Antibody Fv variants against ribonuclease P

The target is ribonuclease P from Lactobacillales.

Target sequence: MFSQINHYLLYQGLKYVKPEKSGTEADAMRAFKAQGQAARAEMRNLSKALSQDLPGFKMDRVSNWANQAQIGRPHFWTYFHAIDDNYDEVGFAIRLYGQQDDFGISVEVSFIERKKSDETLAKQAKVLDVPITEPLYYWVQENGESHREEGTESNRQKLLEELADGNIRKVLVKKDIPMTETMTIQELVPKLLEAFRDLFPYYEATKK

Starting Fv, numbered sequentially along each chain: VH: QITLKESGPTLVKPTQTLTLTCTFSGFDLSESYDIVSWIRQPPGKALEWLASIWHDGRKIYNPSLKSRLTVTKDTSKNQVVLTMTNMDPVDTATYYCARGVPLRIEYWGQGTLVTVSS VL: DIQMTQSPSSLSTSVGDRVTITCRASQDLSNFLAWYQQKPGKAPKLLIYDAKNLYSGVASRFSGSGSGTDFTFTISSLQPEDVATYFCQQASRLLLTFGQGTKLEIK

In silico complex, binder last:
Amino acid sequence: MFSQINHYLLYQGLKYVKPEKSGTEADAMRAFKAQGQAARAEMRNLSKALSQDLPGFKMDRVSNWANQAQIGRPHFWTYFHAIDDNYDEVGFAIRLYGQQDDFGISVEVSFIERKKSDETLAKQAKVLDVPITEPLYYWVQENGESHREEGTESNRQKLLEELADGNIRKVLVKKDIPMTETMTIQELVPKLLEAFRDLFPYYEATKK
Amino acid sequence: QITLKESGPTLVKPTQTLTLTCTFSGFDLSESYDIVSWIRQPPGKALEWLASIWHDGRKIYNPSLKSRLTVTKDTSKNQVVLTMTNMDPVDTATYYCARGVPLRIEYWGQGTLVTVSS
Amino acid sequence: DIQMTQSPSSLSTSVGDRVTITCRASQDLSNFLAWYQQKPGKAPKLLIYDAKNLYSGVASRFSGSGSGTDFTFTISSLQPEDVATYFCQQASRLLLTFGQGTKLEIK
């Protein structure tokens, strides 16, 4: 059941103001915070249930319901790292995507952006050493902008050339798992675990 | 104190275009949590949502009326404008502007009755 | 489109009586339901949000309960100033929909 997440998706991009600073808007801002916290709790419950079926991995904190600028941020994420890894290493993430009634979870081979090093990026790029087929796709940063590249061998070869030329440095591999607000954790976790298995060869490539 | 005031014609002929203006005080339309909605109430009937506009210009329309509706904002005047084309006598209603967080309406204007007749 | 059905359509009771109004949704709203009071010739006034939460400045005799598809609005002890039409609003989806209202009168 993900009704709080589905509702909080409407708050993307809206600015939160502390109730004590918002004058007559105090009730609205209390509700905004409460809805963000309820949605985050749903993501946390999902992440905890998933973590129980990922032995050998540790779960990081679920992202906050708003960013540093106090802008509502309903596309929550949770990172997972091997138990013995430092948090600057490549791991997995789950990330919420979409909009109300058209949303889901992306599973990705990824790293924590604020902790990355040149070594982290070099390891992450090794996802391109593994053959790929749809529905897996790449998420690529080029000229400061990120974009989707479908998981095809043609695109893999193109990205290998762009990597060698220095045109890109950040390449993620992702799989999207659609969800609904009426889905249970028991229905969703097996689908996410399948995505983790599909992505595992890419993760392993980053450890070599 | 937050106030909203609707202004515009009270009598419109069939086929004409209705333009209503909502003027705000007590908040800046550029505030990111504010959503302004237009809602109408035909005499003796339930409220019907027409359109909403966010501070950043995102717009959502009632699908049954979408081809007839335009909502815009003028941040320099702190105003939101509703335009509704091809008016018909069934569109006779009190028209409200309103605001709040998504899907919760905390502040309503006093409303303006628009009569559509020959 | 979420349909909202209120019951009763009108109600006549005495000052001091307990008033109960129900709202039924055509689909699960979780807790995303609001209650409004509208006096003749006036704009609606928000009383209750998220099914149970009393809006600031609203008298404590007003309350709400329920979740999912069935919701209840209660006035614990009717006062003369409570004569109005009361209606619910689903607050779950962007296509806002409202109940048809319950007209409350004093005998």

All structures and outcomes here are computed predictions, not measurements.

1. The first mutant combines VH R58->S and VL A91->N. VH R58 hydrogen-bonds to the backbone of target Q12, and VL A91 only grazes target H7. The pair is predicted to weaken binding, so the starting design remains the running best. VL N91 makes a backbone hydrogen bond to target H7, but VH S58 has no lasting contact. Elsewhere, VH R104 replaces VH E106 against target A28, and VL F32 reaches target Q35. Losing the arginine's hydrogen bond may outweigh the gains, although neither substitution is tested alone.

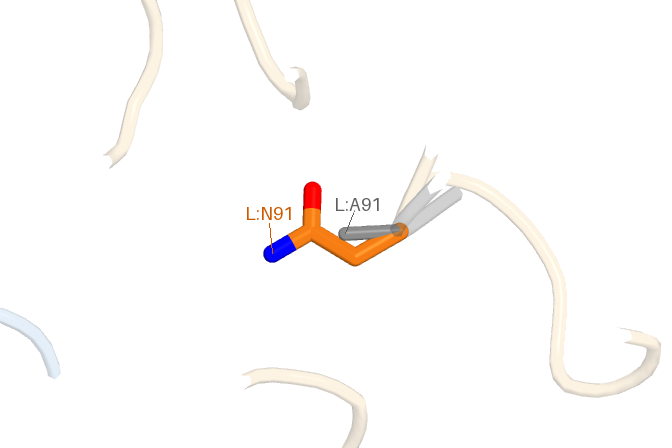
VL A91->N, with no target residue near enough to draw; close-ups show the old side chain in gray, the new one in orange and target residues in blue. Throughout, dashed lines are the polar contacts of just the one model drawn; the text goes by what most predictions agree on, which may be fewer bonds.

2. VH S32->E is paired with VL L94->Y. VH S32 has no stable contact with the target, while VL L94 rests on target L10. Against the target, this form is predicted to perform worse than the running best, and it is dropped. VH E32 lies against target K15 and forms a hydrogen bond between their backbones, and VL Y94 stays on target L10. However, VH V101 loses target Y11 and VH E106 loses target A28, which suggests that CDR-H3 is less well seated.

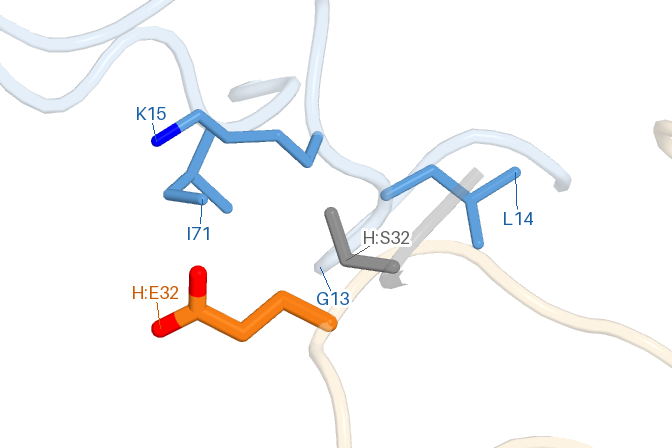
VH S32->E with target G13, L14, K15 and I71.

3. VH H55->F changes a CDR-H2 histidine that lies against target L14. The variant is expected to leave the Fv better able to bind the target, and it becomes the running best. VH F55 covers target G13 as well as L14, although VH V101 loses target Y11 and VH P102 loses target L14. Glycine leaves the backbone exposed, and a larger, less polar ring probably fits this loop surface better than histidine does.

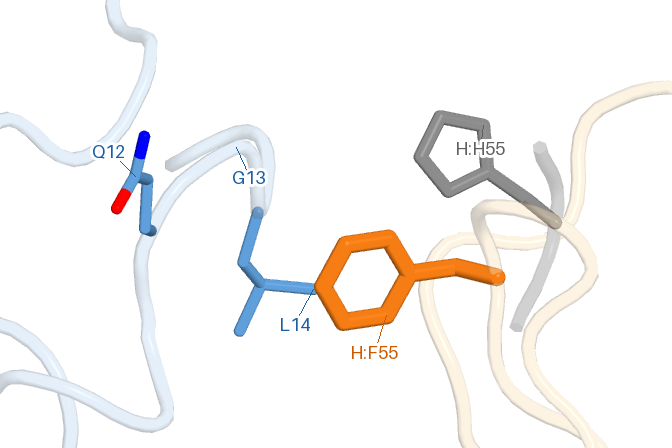
VH H55->F with target Q12, G13 and L14.

4. VH P102->V replaces a CDR-H3 proline that sits on the helical target residues L10 and Y11. The substitution improves predicted binding and is carried forward. Valine touches the same residues, so the local contacts do not explain the gain. Further away, the model gains hydrogen bonds from VH Y107 to target T24, VL D50 to target Q35 and VL S56 to target D27. Removing proline's backbone constraint may let the loop, and with it the Fv, settle more favorably.

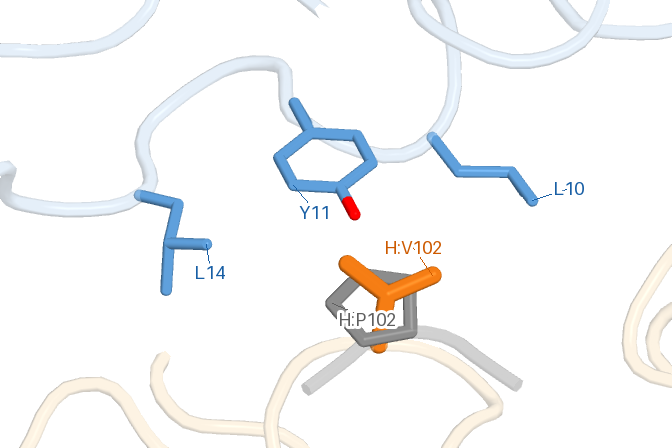
VH P102->V with target L10, Y11 and L14.

5. VH R104->F in CDR-H3 is combined with VL N31->Q in CDR-L1. VH R104 makes only glancing contact with target Y11, A28 and A31, and VL N31 hydrogen-bonds to target Q4. In the model, this form performs better than the running best and takes its place. VH F104 lies on target A28 and A31, while VL Q31 keeps the bond to target Q4. VH W54 gains target Y11, VH V101 gains target L14, and VH R58 bonds to the backbone of target L10, a residue that VH V102 no longer touches. VH D34 is also no longer close to the like charge of target E25. The small, nonpolar alanines plausibly suit a phenyl ring better than a charged arginine, but the gain can be assigned only to the pair.

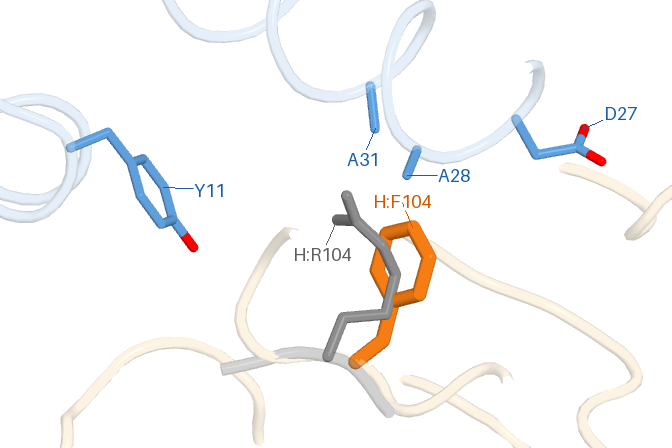
VH R104->F with target Y11, D27, A28 and A31.

6. VH F55->W enlarges the ring that covers target G13 and L14. The variant is predicted to leave the Fv about as able to bind the target, and phenylalanine is retained. Tryptophan covers the same residues and reaches no new ones, so its extra surface apparently adds little.

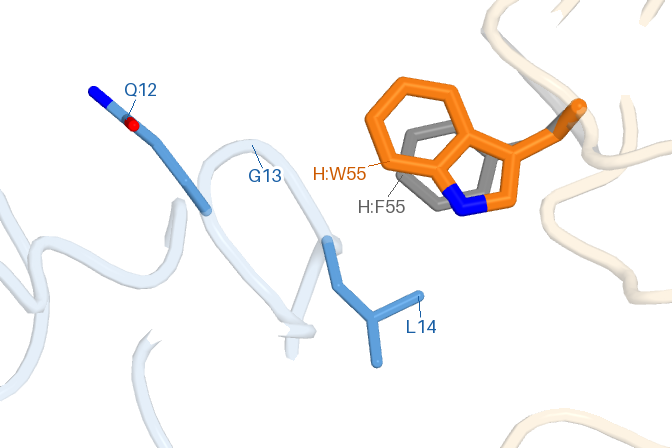
VH F55->W with target Q12, G13 and L14.

7. VH F55->L puts an aliphatic side chain in place of the ring on target G13 and L14. The substitution weakens computed binding and is not kept. Leucine makes no persistent contact with the target. VH R58 also loses its bond to the backbone of target L10, and VH D34 again lies near target E25. Taken with the histidine and tryptophan results, this suggests that the site favors a broad, largely nonpolar aromatic face and that hydrophobicity alone is insufficient.

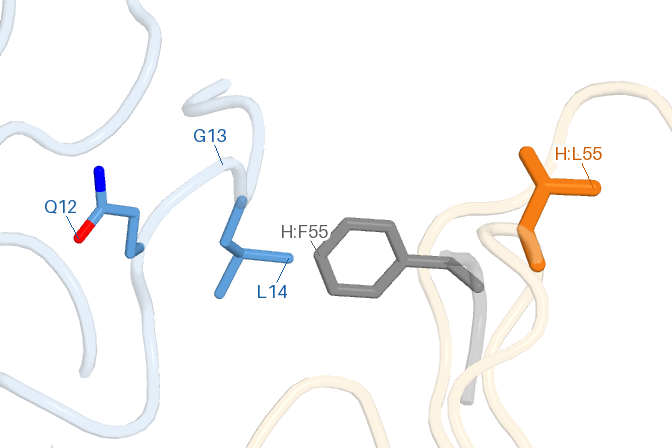
VH F55->L with target Q12, G13 and L14.

8. VL D50->S changes a CDR-L2 aspartate that hydrogen-bonds to target Q35. Against the target, the serine form is predicted to perform on a par with the running best, which stays in place. Serine loses the bond and only brushes target A31. That bond probably contributes little, as is common when water can satisfy the same polar groups.

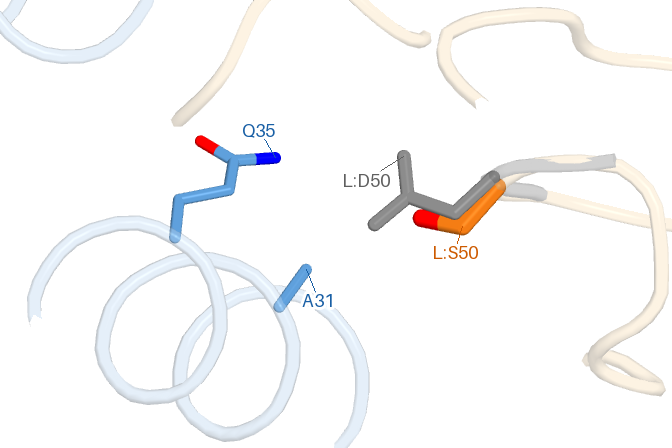
VL D50->S with target A31 and Q35.

9. VH Y107->R replaces the tyrosine at the end of CDR-H3, which hydrogen-bonds to target T24. The variant is expected to leave the Fv's ability to bind much the same, and it is not adopted. Arginine makes only marginal contact with target T24, so the bond to this loop residue appears dispensable.

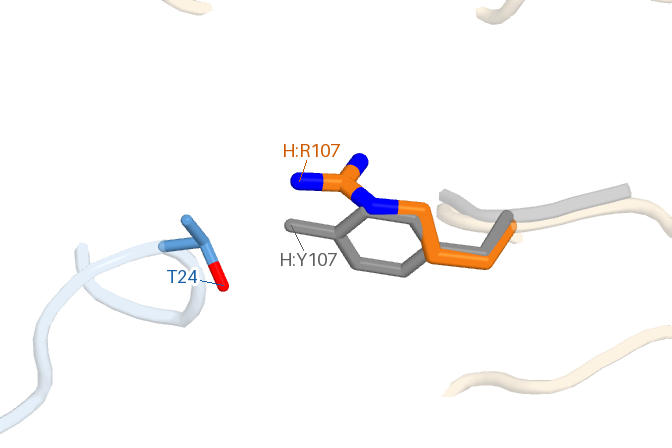
VH Y107->R with target T24.

10. VL R93->K alters a CDR-L3 arginine that lies against target Q100 and D101 and forms salt bridges with target D101 and E181. The substitution has essentially no effect on predicted binding, and arginine stays. Lysine reproduces both the packing and the salt bridges. This acidic patch seems to accept either long, positively charged side chain.

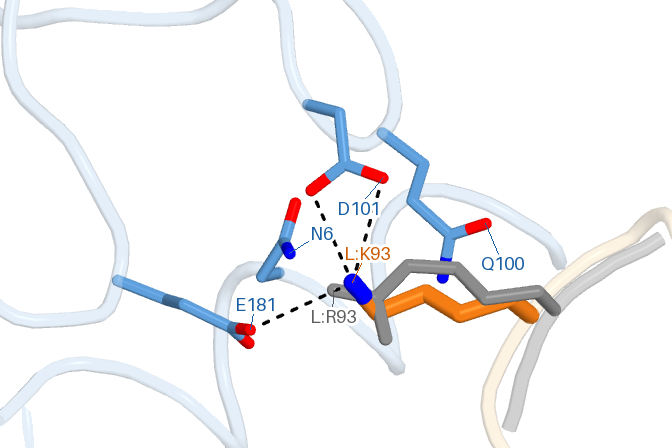
VL R93->K with target N6, Q100, D101 and E181.

11. VH Y107->F is paired with VL Y55->W. VH Y107 hydrogen-bonds to target T24, and VL Y55 in CDR-L2 rests on target D27. This form is computed to perform about as well as the running best, and neither substitution is carried forward. VH F107 touches target T24 without a hydrogen bond, and VL W55 spans target D27 and A28. VH V101 gains target M29 and VH V102 gains target F32, while VL Y49 loses its bond to target D27. The added packing may offset the lost bonds, or both may matter little.

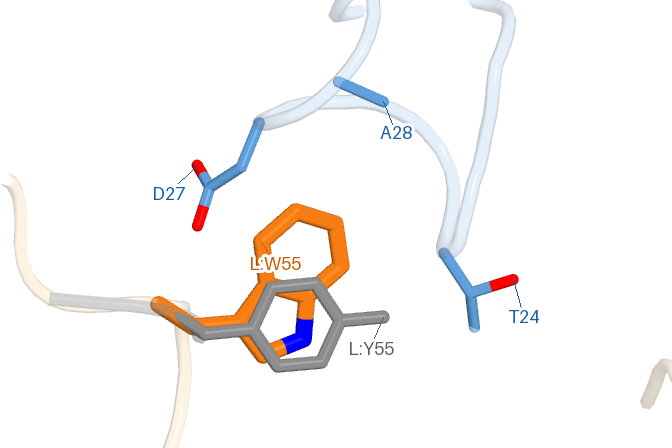
VL Y55->W with target T24, D27 and A28.

12. VH F104->W is combined with VL F32->M. VH F104 sits on target A28 and A31, and VL F32 in CDR-L1 contacts target Q4, H7 and Q35. The variant is predicted to leave the Fv less able to bind the target, and the running best stands. VH W104 extends to target D27 while keeping both alanines, but VL M32 retains only target H7, and VL R93 loses its packing against target D101. Losing the ring that spans target Q4 to Q35 is a plausible cause, though a cost from the bulkier tryptophan cannot be excluded.

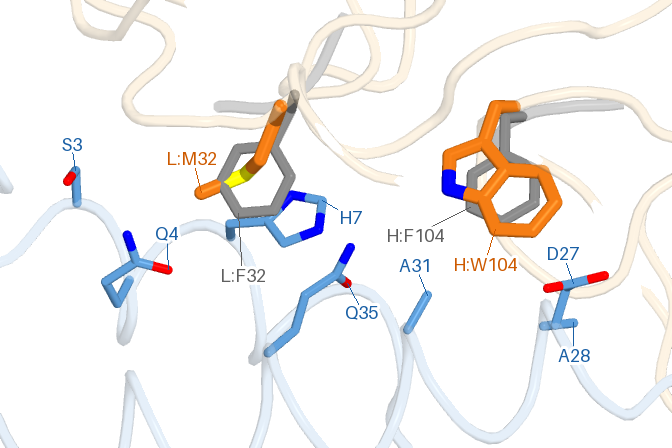
VH F104->W and VL F32->M with target S3, Q4, H7, D27, A28, A31 and Q35.

13. VL Y49->F removes the hydroxyl from a framework tyrosine that hydrogen-bonds to target D27 and lies against target D27 and A31. The substitution has no appreciable effect on modelled binding, and tyrosine is retained. Phenylalanine keeps the ring contacts, and VH V101 gains target M29. The hydroxyl therefore seems to add little.

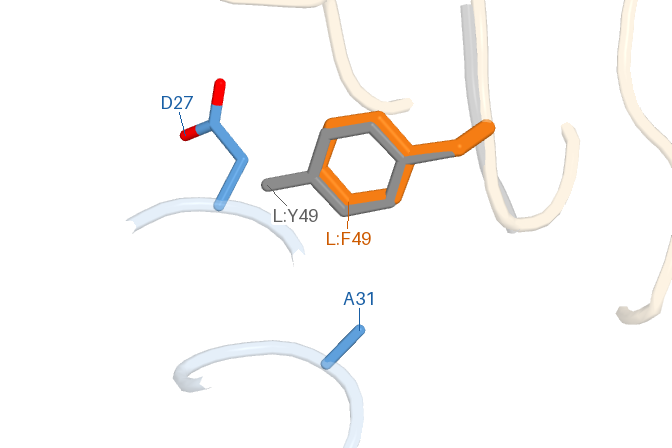
VL Y49->F with target D27 and A31.

14. VL Y55->L exchanges the ring resting on target D27 for a smaller, branched side chain. Against the target, the leucine form is expected to perform comparably to the running best, which is unchanged. Leucine still reaches target D27, and VH V101 again gains target M29. Since tyrosine, tryptophan and leucine all hold the contact with target D27, this position appears tolerant of size and shape.

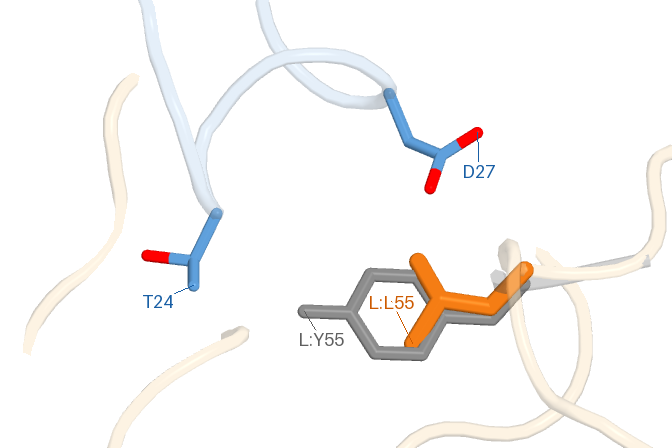
VL Y55->L with target T24 and D27.

15. VH Y33->G is paired with VL L94->Y. VH Y33 in CDR-H1 lies across target L14 and K15, and VL L94 touches target L10. The variant is computed to leave the Fv less able to bind the target, and it is set aside. VH G33 scarcely reaches target L14, VH D34 comes close to the like charge of target E25, and VL Y94 stays on target L10. Removing the VH ring probably costs useful packing. However, VL L94->Y also occurs in mutant 2, which likewise ranks lower, so it may share responsibility.

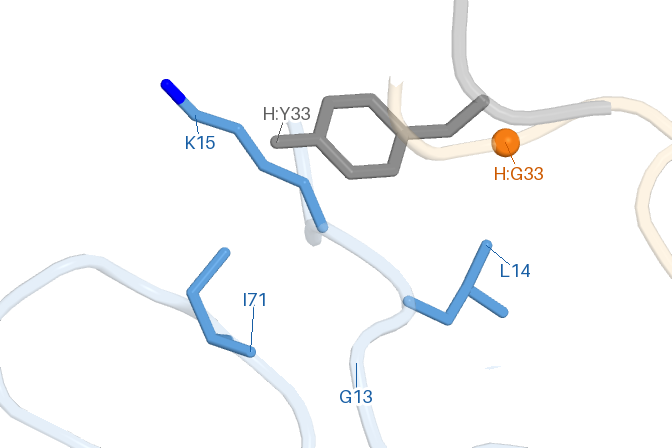
VH Y33->G with target G13, L14, K15 and I71.

The best design overall is mutant 5, which carries VH H55->F, VH P102->V, VH R104->F and VL N31->Q. Its predicted binding ranks far above that of the starting design, and its interface is modelled with confidence.

Final Fv: VH: QITLKESGPTLVKPTQTLTLTCTFSGFDLSESYDIVSWIRQPPGKALEWLASIWFDGRKIYNPSLKSRLTVTKDTSKNQVVLTMTNMDPVDTATYYCARGVVLFIEYWGQGTLVTVSS VL: DIQMTQSPSSLSTSVGDRVTITCRASQDLSQFLAWYQQKPGKAPKLLIYDAKNLYSGVASRFSGSGSGTDFTFTISSLQPEDVATYFCQQASRLLLTFGQGTKLEIK

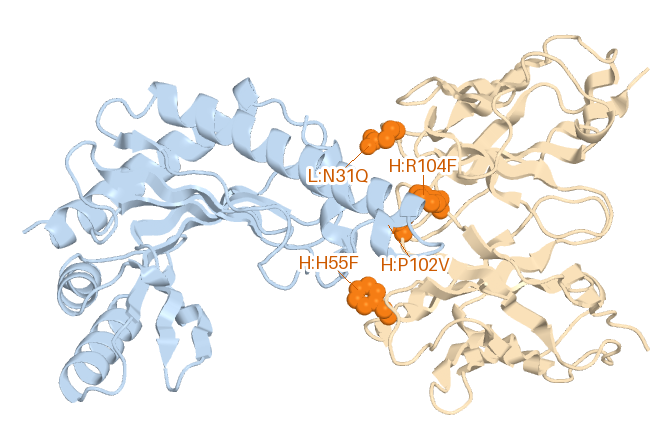
The whole final complex, with the target in pale blue, the Fv in pale orange and the side chains that differ from the start as orange spheres.

Against this target, the predictions favor nonpolar coverage of target L10, Y11, G13 and L14 and of the helical target residues A28 and A31. The clearest preferences, each from single substitutions, are phenylalanine or tryptophan at VH 55 and valine over proline at VH 102. Paired substitutions support, less directly, phenylalanine at VH 104 together with glutamine at VL 31, and keeping the aromatic rings of VH Y33 and VL F32.

Around this core, the favored models place positive charge against the target's acidic residues. VH R99, which is never varied, pairs with target E25, and either arginine or lysine at VL 93 pairs with target D101 and E181. VH 107 and VL 49, 50 and 55 tolerate the replacements tried, even where a hydrogen bond is lost. The predictions disfavor leucine or histidine at VH 55. With the caveat that these occur only in pairs, they also count against shortening VH Y33 or VH R58, methionine at VL 32 and tyrosine at VL 94.